# Reading a binder interface: a copper amine oxidase-like N-terminal domain

The target is the copper amine oxidase-like N-terminal domain-containing protein from Flavobacteriaceae.

Target sequence: MSIISIKAIVDVVAVLSNNTLEKNLYLMDNNKLNGSDKEGTANLETAIEKGDELVWSAFGLEVESYVEINTIKVNKTYVTQPVKSYYDGTNIPFWTATVLKAPAKKLGYTIDFNVGDTKTVFSVTNGPSIKSIIKKK

Starting binder sequence: MDAIEEMLESFVDIMEERLGPMDPESREELASILERMLNSPDEEEVYREFVELLRRIRREARRR

Modelled complex:
Amino acid sequence: MSIISIKAIVDVVAVLSNNTLEKNLYLMDNNKLNGSDKEGTANLETAIEKGDELVWSAFGLEVESYVEINTIKVNKTYVTQPVKSYYDGTNIPFWTATVLKAPAKKLGYTIDFNVGDTKTVFSVTNGPSIKSIIKKK
Amino acid sequence: MDAIEEMLESFVDIMEERLGPMDPESREELASILERMLNSPDEEEVYREFVELLRRIRREARRR
Repeated sequence: MSIISIKAIVDVVAVLSNNTLEKNLYLMDNNKLNGSDKEGTANLETAIEKGDELVWSAFGLEVESYVEINTIKVNKTYVTQPVKSYYDGTNIPFWTATVLKAPAKKLGYTIDFNVGDTKTVFSVTNGPSIKSIIKKK
Repeated sequence: MDAIEEMLESFVDIMEERLGPMDPESREELASILERMLNSPDEEEVYREFVELLRRIRREARRR
């Protein structure tokens, strides 16, 4: 049972200039040891097991750039509905969920981001995914 | 190289490809900051360090 931190880094200037998250989104997590893969891309594969806590947060590449997770859409059979919280004493948001069941096969999910302002939304649909941990021998 | 070091090197490789060349010292410093971002509950301080490092890296890349 682990806390799995998923970080999204967004090149806000490029997203707004090119009107796309493609190649302007970097995802990483802290679970490489257990099988996470494709770090640095929008196709991050996060290895999970029942009882794990997932924590998402997002950062911009530039000082004073605005990006925030708008919502996270993941199959509720496997992961509880992600909910937004804030770090104590700050306006810095993060999103959490609990793993109910690890999927038998890699399963894509969606992250929606507000980029540039609170009304402009960009989505990465079925780019990032969850999968079962890799058992060690 | 352990799994976290492997992940950080892969991540930095992609950032270098998209943002421009980095010398070995800058790559190591970036990997260290990324690791702290993954492990830190107080993201504001680490984020400021991250942005300052990227600003420096981009400035040095333009001078080449």

Every structure here is computed, and each change in binding reflects how a structure prediction model scores the variant's interface, not a measurement.

## R18F, E44V and L54A

In the starting design, Arg18 on the binder's first helix packs on the target's Lys23 and Tyr26 and hydrogen-bonds to the backbone of Lys23. On the third helix, Glu44 packs on the target's Ile92 and Leu54 on its Leu61. Assess whether the variant with R18F, E44V and L54A is likely to gain or lose affinity for the target.

Likely to lose affinity, and by a wide margin. The model finds no placement it trusts, so the new contacts are unknown. One plausible factor is that L54A shrinks a nonpolar side chain facing Leu61, but the three mutations can't be separated here. The starting design remains the best design so far.

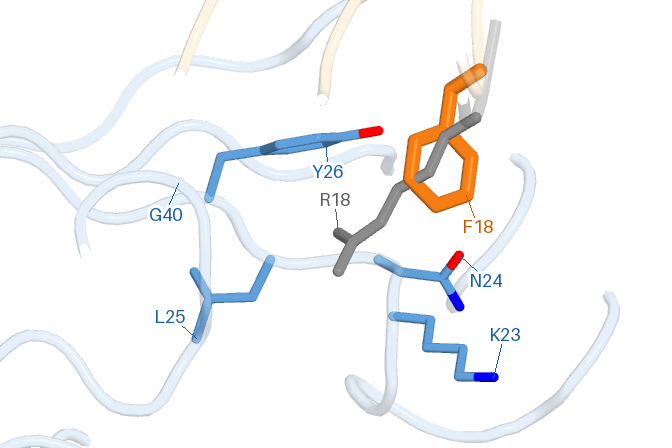
R18F, with the variant laid onto the earlier design's pose: old side chain gray, new one orange, and target residues Lys23, Asn24, Leu25, Tyr26 and Gly40 blue. Dashes in these pictures mark polar contacts in a single prediction; the text follows the consensus of the predictions, so the two can differ.

## M15L, E43D and F50L

Met15, on helix 1, packs on the target's Tyr26. Glu43, on helix 3, forms a salt bridge with Lys7, hydrogen-bonds to Ser57 and packs on Phe59. Phe50, also on helix 3, packs on Ile9 and Leu61. What's the likely effect of changing all three, with M15L, E43D and F50L?

Likely a loss in binding. Again no reliable pose emerges. Asp keeps Glu's charge but is shorter, and Leu lacks Phe's aromatic ring, so either could weaken existing contacts; the variant doesn't show which matters. None of the three is kept.

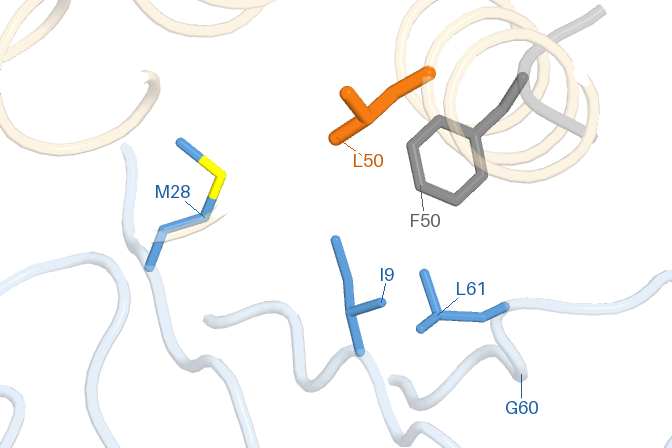
F50L, with target residues Ile9, Met28, Gly60 and Leu61.

## R18Y

Arg18 is now changed alone. In the best design so far it still packs on the target's Lys23 and Tyr26 and hydrogen-bonds to the Lys23 backbone. Does R18Y favour binding or disfavour it?

Disfavours it, the model predicts. The variant has no dependable pose to read contacts from. Tyr is polar at its tip but has no positive charge, and losing that charge probably contributes. Arg18 stays.

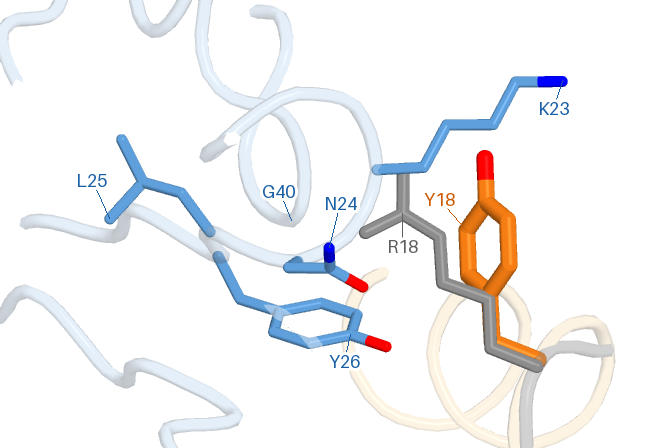
R18Y, with target residues Lys23, Asn24, Leu25, Tyr26 and Gly40.

## F11K, L34Y and V51L

Phe11, on helix 1, packs on the target's Ile9, Tyr26, Met28 and Gly40. Leu34, on helix 2, packs on Met28, and Val51, on helix 3, packs on Val63. Assess whether the variant with F11K, L34Y and V51L is likely to gain or lose affinity.

Likely to lose affinity, and heavily. The model can't place this variant with confidence. F11K puts a charge where a nonpolar side chain met largely nonpolar neighbours, a likely problem, though the other two mutations may share the blame. The best design so far is unchanged.

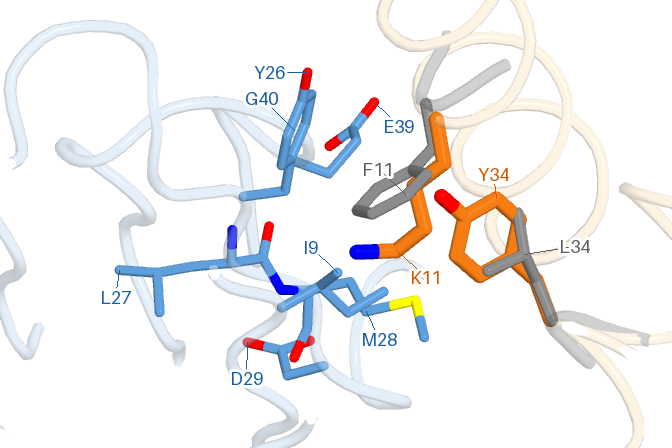
F11K and L34Y, with the variant laid onto the earlier design's pose, and target residues Ile9, Tyr26, Leu27, Met28, Asp29, Glu39 and Gly40.

## I4Y, M15L and E43M

Ile4, on helix 1, has no steady contact with the target. Met15 packs on the target's Tyr26, while Glu43 has its salt bridge with Lys7, its hydrogen bond to Ser57 and its packing on Phe59. What's the likely effect of I4Y, M15L and E43M together?

Likely a gain in binding. Tyr4 now packs on Asn30 and Leu33, Leu15 on Ile9 and Tyr26, and Met43 on Phe59 and Tyr87. Elsewhere, Arg18 gains a salt bridge with the target's Asp11. Added nonpolar and aromatic contact may outweigh the lost Lys7 salt bridge, but the credit belongs to the set. All three mutations are carried forward.

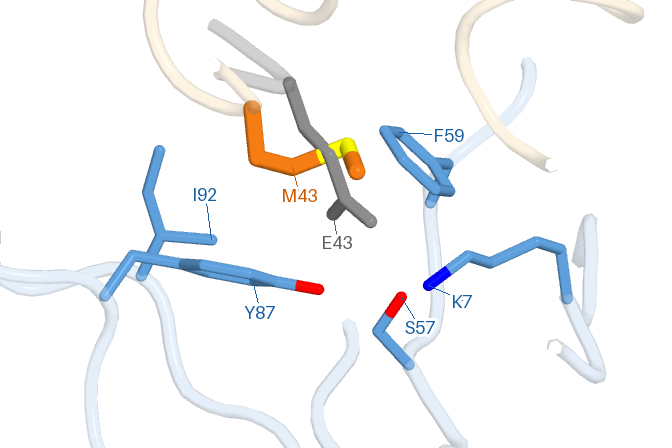
E43M, with target residues Lys7, Ser57, Phe59, Tyr87 and Ile92.

## L38A, Y47L and L54I

Leu38, on helix 2, packs on the target's Ser5, Lys7, Met28, Asp29 and Asn30, and its backbone hydrogen-bonds to Ser5. On helix 3, Tyr47 packs on Phe59 and Leu54 on Leu61. Does the combination of L38A, Y47L and L54I favour binding or disfavour it?

Disfavours it strongly, by the model's estimate. No trustworthy pose is available. L38A removes much of a side chain that reaches five target residues, which may be costly, but the variant doesn't isolate it. The best design so far keeps its Leu38, Tyr47 and Leu54.

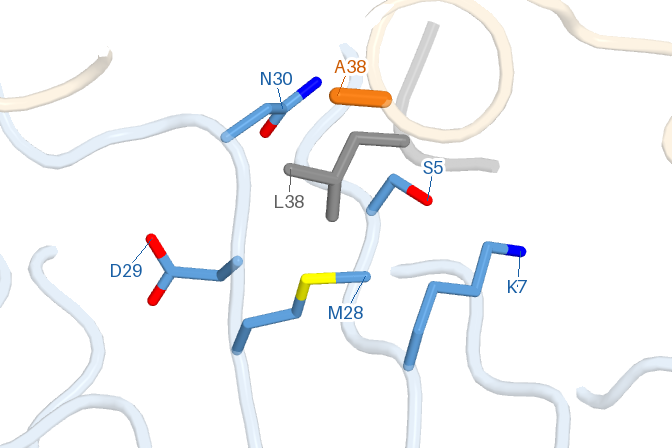
L38A, with the variant laid onto the earlier design's pose, and target residues Ser5, Lys7, Met28, Asp29 and Asn30.

## V51D

Val51, on helix 3, now makes only marginal contact with the target's Val63. Assess whether the V51D variant is likely to gain or lose affinity for the target.

Likely to gain affinity. Asp51 makes equally slight contact, with Val63 and Glu64. Its negative charge near Glu64 offers no obvious benefit, so its own contacts don't explain the gain. Other binder residues shift a little: Met37 now packs on Ile9, and Val46 on Phe59. V51D joins the best design so far.

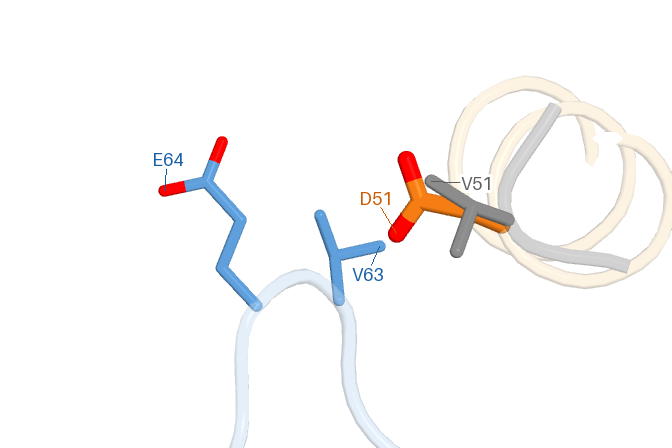
V51D, with target residues Val63 and Glu64.

## L38N

Leu38 packs on the target's Ser5, Lys7, Met28, Asp29 and Asn30, with a backbone hydrogen bond to Ser5. What's the likely effect of L38N?

Likely a loss in binding. Asn38 hydrogen-bonds to Ser5 but packs only on Ser5 and Asn30. Swapping a nonpolar side chain for a polar one probably gives up useful packing, notably on Met28. Leu38 stays.

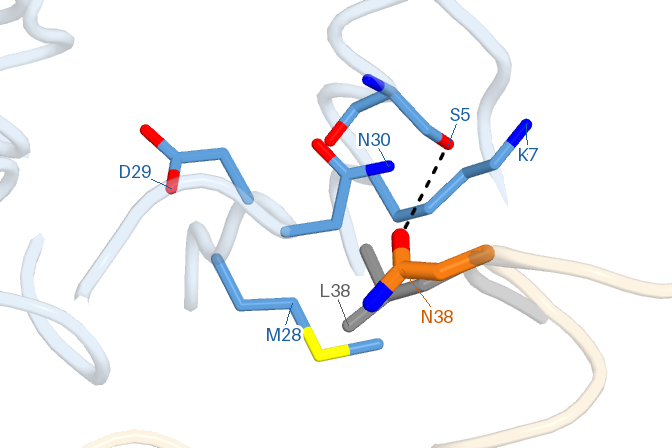
L38N, with target residues Ser5, Lys7, Met28, Asp29 and Asn30.

## L19E, E44D and R55V

Leu19, on helix 1, packs on the target's Leu61. On helix 3, Glu44 packs on Thr90 and Ile92, while Arg55 packs on Val63 and forms a salt bridge with Glu64. Does the variant with L19E, E44D and R55V favour binding or disfavour it?

Disfavours it, with a large predicted drop. The model offers no pose firm enough to interpret. L19E sets a charge against nonpolar Leu61, and R55V gives up the salt bridge with Glu64; either may hurt, and the trial can't say how much. None of these mutations is adopted.

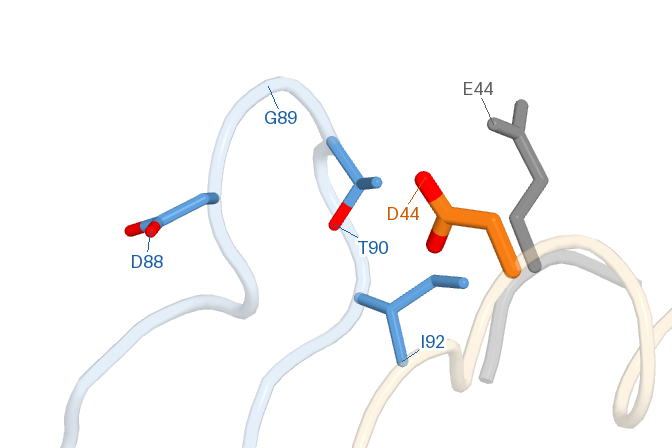
E44D, with the variant laid onto the earlier design's pose, and target residues Asp88, Gly89, Thr90 and Ile92.

## L38M

Leu38 still has its backbone hydrogen bond to the target's Ser5 and its packing on Ser5, Lys7, Met28, Asp29 and Asn30. Assess whether the L38M variant is likely to gain or lose affinity.

Likely to lose affinity. Met38 keeps the backbone hydrogen bond and the packing on Met28, Asp29 and Asn30, but no longer packs on Ser5 or Lys7. Met is nonpolar too, so polarity isn't the issue; its different shape may simply fit less well. The best design so far retains Leu38.

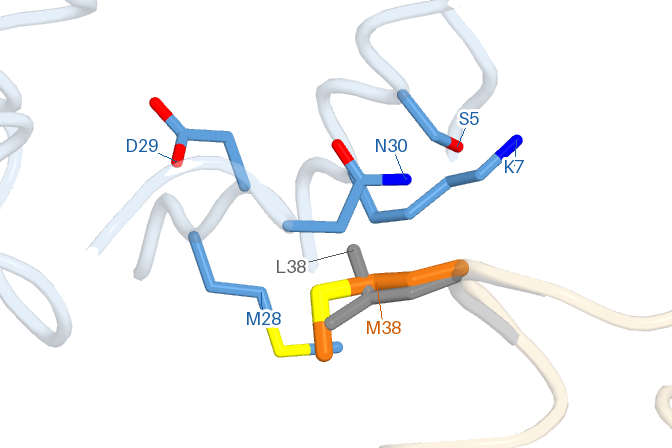
L38M, with target residues Ser5, Lys7, Met28, Asp29 and Asn30.

## F11Y

Phe11, on helix 1, now packs on the target's Ile9, Tyr26, Leu27, Met28, Glu39 and Gly40. What's the likely effect of F11Y?

Likely a loss in binding. Tyr11 keeps all of that packing and adds a hydrogen bond to the backbone of Tyr26. Its extra hydroxyl may sit poorly in a largely nonpolar setting, at a cost the new bond doesn't repay. Phe11 stays in place.

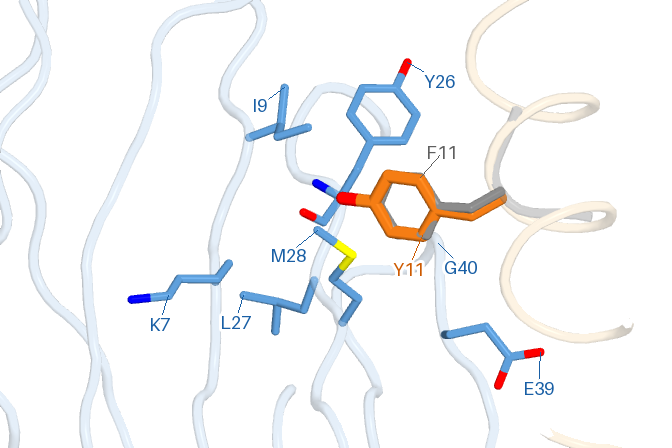
F11Y, with target residues Lys7, Ile9, Tyr26, Leu27, Met28, Glu39 and Gly40.

## F11V

The same Phe11, with the same six packing partners on the target, is changed to a smaller nonpolar residue. Does F11V favour binding or disfavour it?

Favours it, according to the prediction. Val11 packs only on Met28 and Glu39, so contacts alone don't account for the gain. Perhaps this spot suits a nonpolar side chain with less bulk than an aromatic ring. F11V is carried forward.

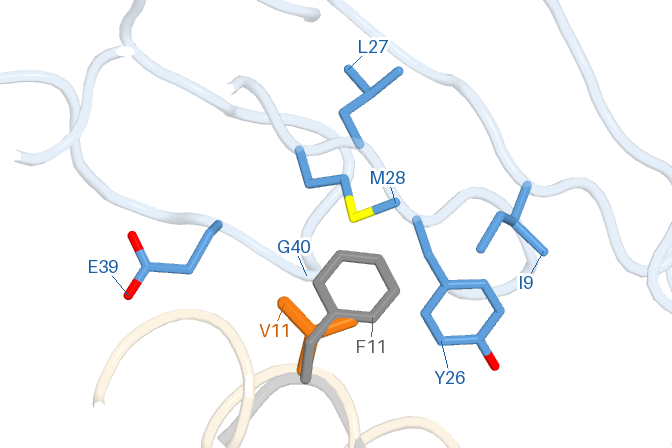
F11V, with target residues Ile9, Tyr26, Leu27, Met28, Glu39 and Gly40.

## P41D

Pro41 lies in a loop of the binder and has no steady contact with the target. Assess whether the P41D variant is likely to gain or lose affinity.

Likely neither; affinity probably holds. Asp41 makes no steady contact either, which fits the lack of effect. The best design so far keeps Pro41.

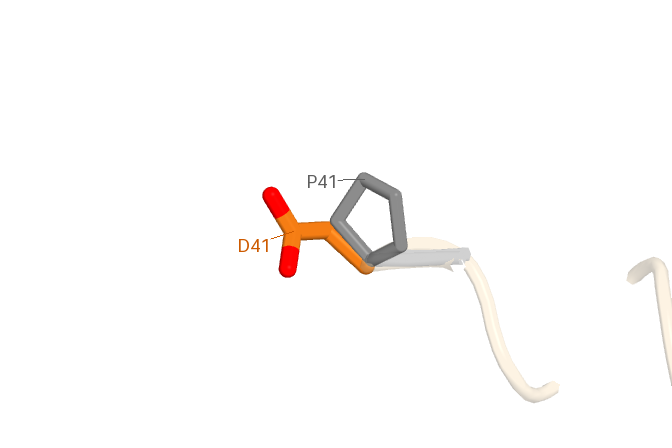
P41D, with no target residue close enough to be drawn.

## L54T

Leu54, on helix 3, packs on the target's Leu61. What's the likely effect of L54T on its own?

Likely a large loss in binding. Thr54 scarcely reaches Leu61. Phe50 picks up packing on Ile9 and Leu61, but that evidently doesn't compensate. Thr is smaller and more polar than Leu, a poorer partner for a nonpolar residue. Leu54 is retained.

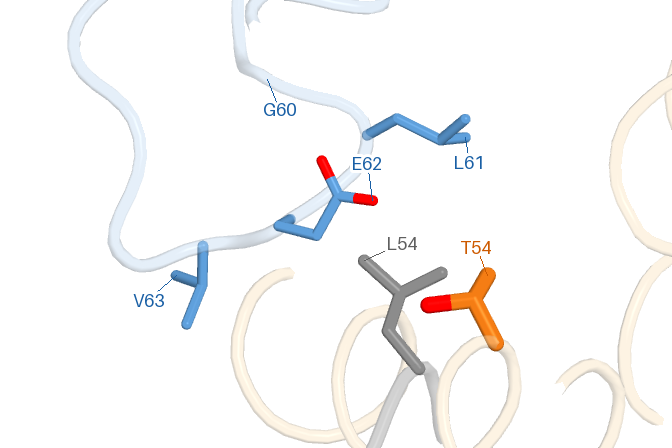
L54T, with target residues Gly60, Leu61, Glu62 and Val63.

## R18K, E45Q and R55A

Arg18 now packs on the target's Asp11 and Leu61, forms a salt bridge with Asp11, and hydrogen-bonds to Asn24, Tyr26 and the Lys23 backbone. On helix 3, Glu45 has no steady contact, while Arg55 packs on Val63 and forms a salt bridge with Glu64. Does the variant with R18K, E45Q and R55A favour binding or disfavour it?

Neither, it seems, from the prediction. Lys18 keeps the Asp11 salt bridge and the Asn24 hydrogen bond, and Gln45 remains without steady contact. Ala55 only grazes Val63 and can't form the salt bridge, yet no overall loss appears. The retained positive charge at 18 may help. The mutations are not carried forward.

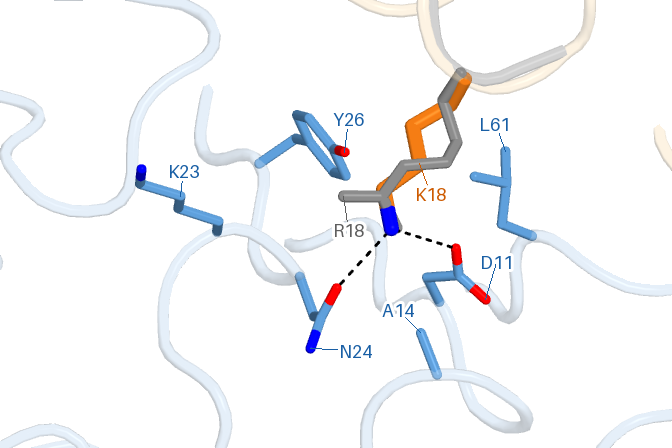
R18K, with target residues Asp11, Ala14, Lys23, Asn24, Tyr26 and Leu61.

## Y47R

Tyr47, on helix 3, packs on the target's Phe59 and Ile92 and hydrogen-bonds to the backbone of Ala58. Assess whether the Y47R variant is likely to gain or lose affinity.

Likely neither; affinity probably holds. Arg47 loses the hydrogen bond but still packs on Phe59 and Ile92. That preserved packing may be enough to hold binding level. Tyr47 stays in the best design so far.

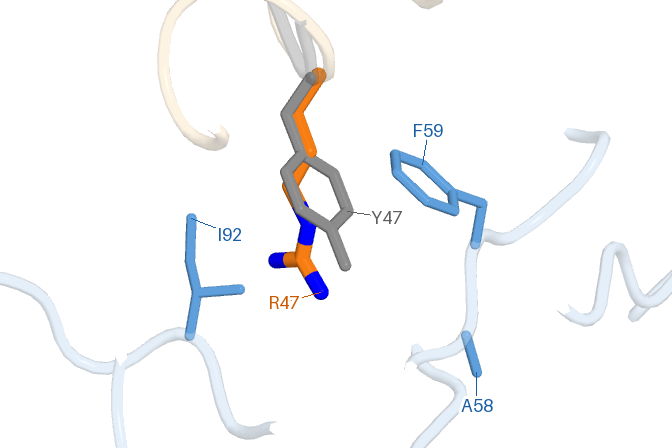
Y47R, with target residues Ala58, Phe59 and Ile92.

## R18K

Here Arg18 changes alone, starting from its salt bridge with the target's Asp11, its packing on Asp11 and Leu61, and its hydrogen bonds to Asn24, Tyr26 and the Lys23 backbone. What's the likely effect of R18K?

Likely no real change. Lys18 gives up the hydrogen bonds to Tyr26 and the Lys23 backbone, but keeps those with Asp11 and Asn24 and packs on Tyr26. Sharing Arg's positive charge probably lets it stand in. Arg18 is kept.

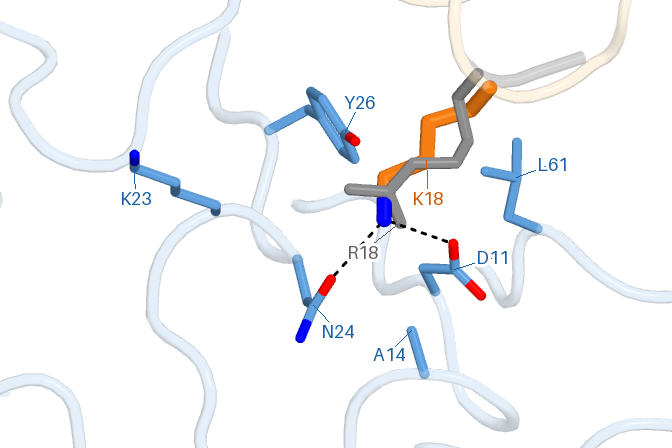
R18K, with target residues Asp11, Ala14, Lys23, Asn24, Tyr26 and Leu61.

## L53I, L54T and R63A

All three residues are on helix 3. Leu54 packs on the target's Leu61; Leu53 and Arg63 have no steady contact. Does the variant with L53I, L54T and R63A favour binding or disfavour it?

Disfavours it, the model predicts. Thr54 now hydrogen-bonds to the backbone of Leu61 but no longer packs on it, while Ile53 and Ala63 still make no steady contact. Lost nonpolar packing at 54 is the likeliest reason, though the trial changes three residues. The best design so far stands.

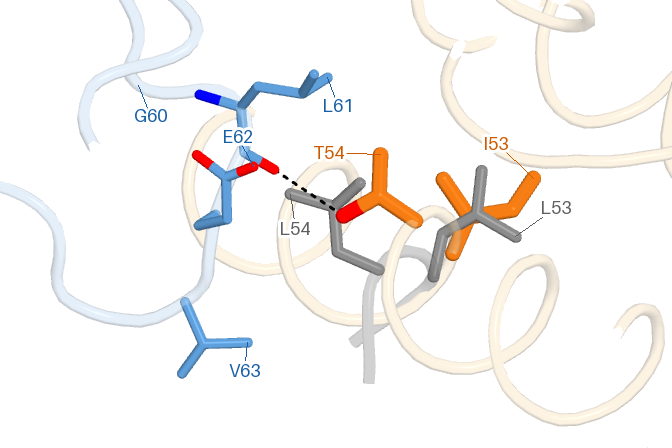
L54T and L53I, with target residues Gly60, Leu61, Glu62 and Val63.

## The overall best design

The overall best carries I4Y, F11V, M15L, E43M and V51D, and its predicted binding is far better than the starting design's.

Final binder sequence: MDAYEEMLESVVDILEERLGPMDPESREELASILERMLNSPDMEEVYREFDELLRRIRREARRR

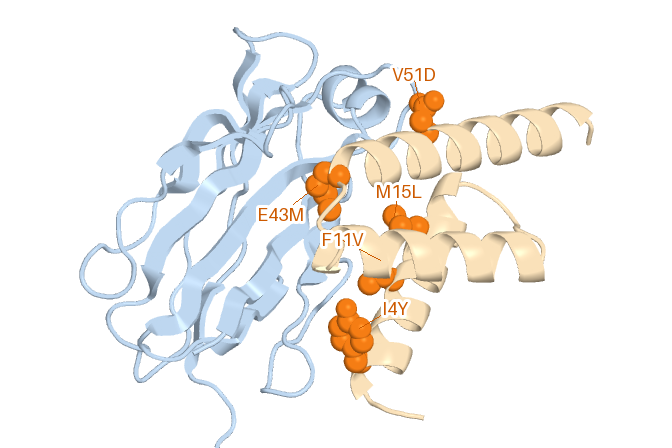
The whole final complex, target pale blue and binder pale orange, with the side chains that differ from the start as orange spheres.

## What this target wants from a binder

The predictions favour Leu at binder position 38, against the target's Ser5, Lys7 and Met28: Asn and Met each lose when tried alone. They also favour Leu at 54, facing the target's Leu61, where Thr alone costs a great deal. Ala at either position, and Ile at 54, appear only in losing groups.

Position 18 seems to need a long, positively charged side chain near the target's Asp11. Arg and Lys score alike, while Tyr loses. Position 11 favours compact, nonpolar Val over Phe, and Tyr does worse than Phe; Lys fails there only as part of a group.

Tyr4, Leu15 and Met43 are favoured as a set, so their separate worth is unknown, and M15L also appears in a losing group. Asp51 is favoured for reasons the contacts don't reveal. Positions 41 and 47 look more forgiving, at least towards Asp and Arg respectively.

What to avoid, on these predictions, is trimming or adding polarity to the nonpolar side chains at 38 and 54, or removing the positive charge at 18. A charge at position 19, against Leu61, also looks risky, but it was only tried alongside other mutations.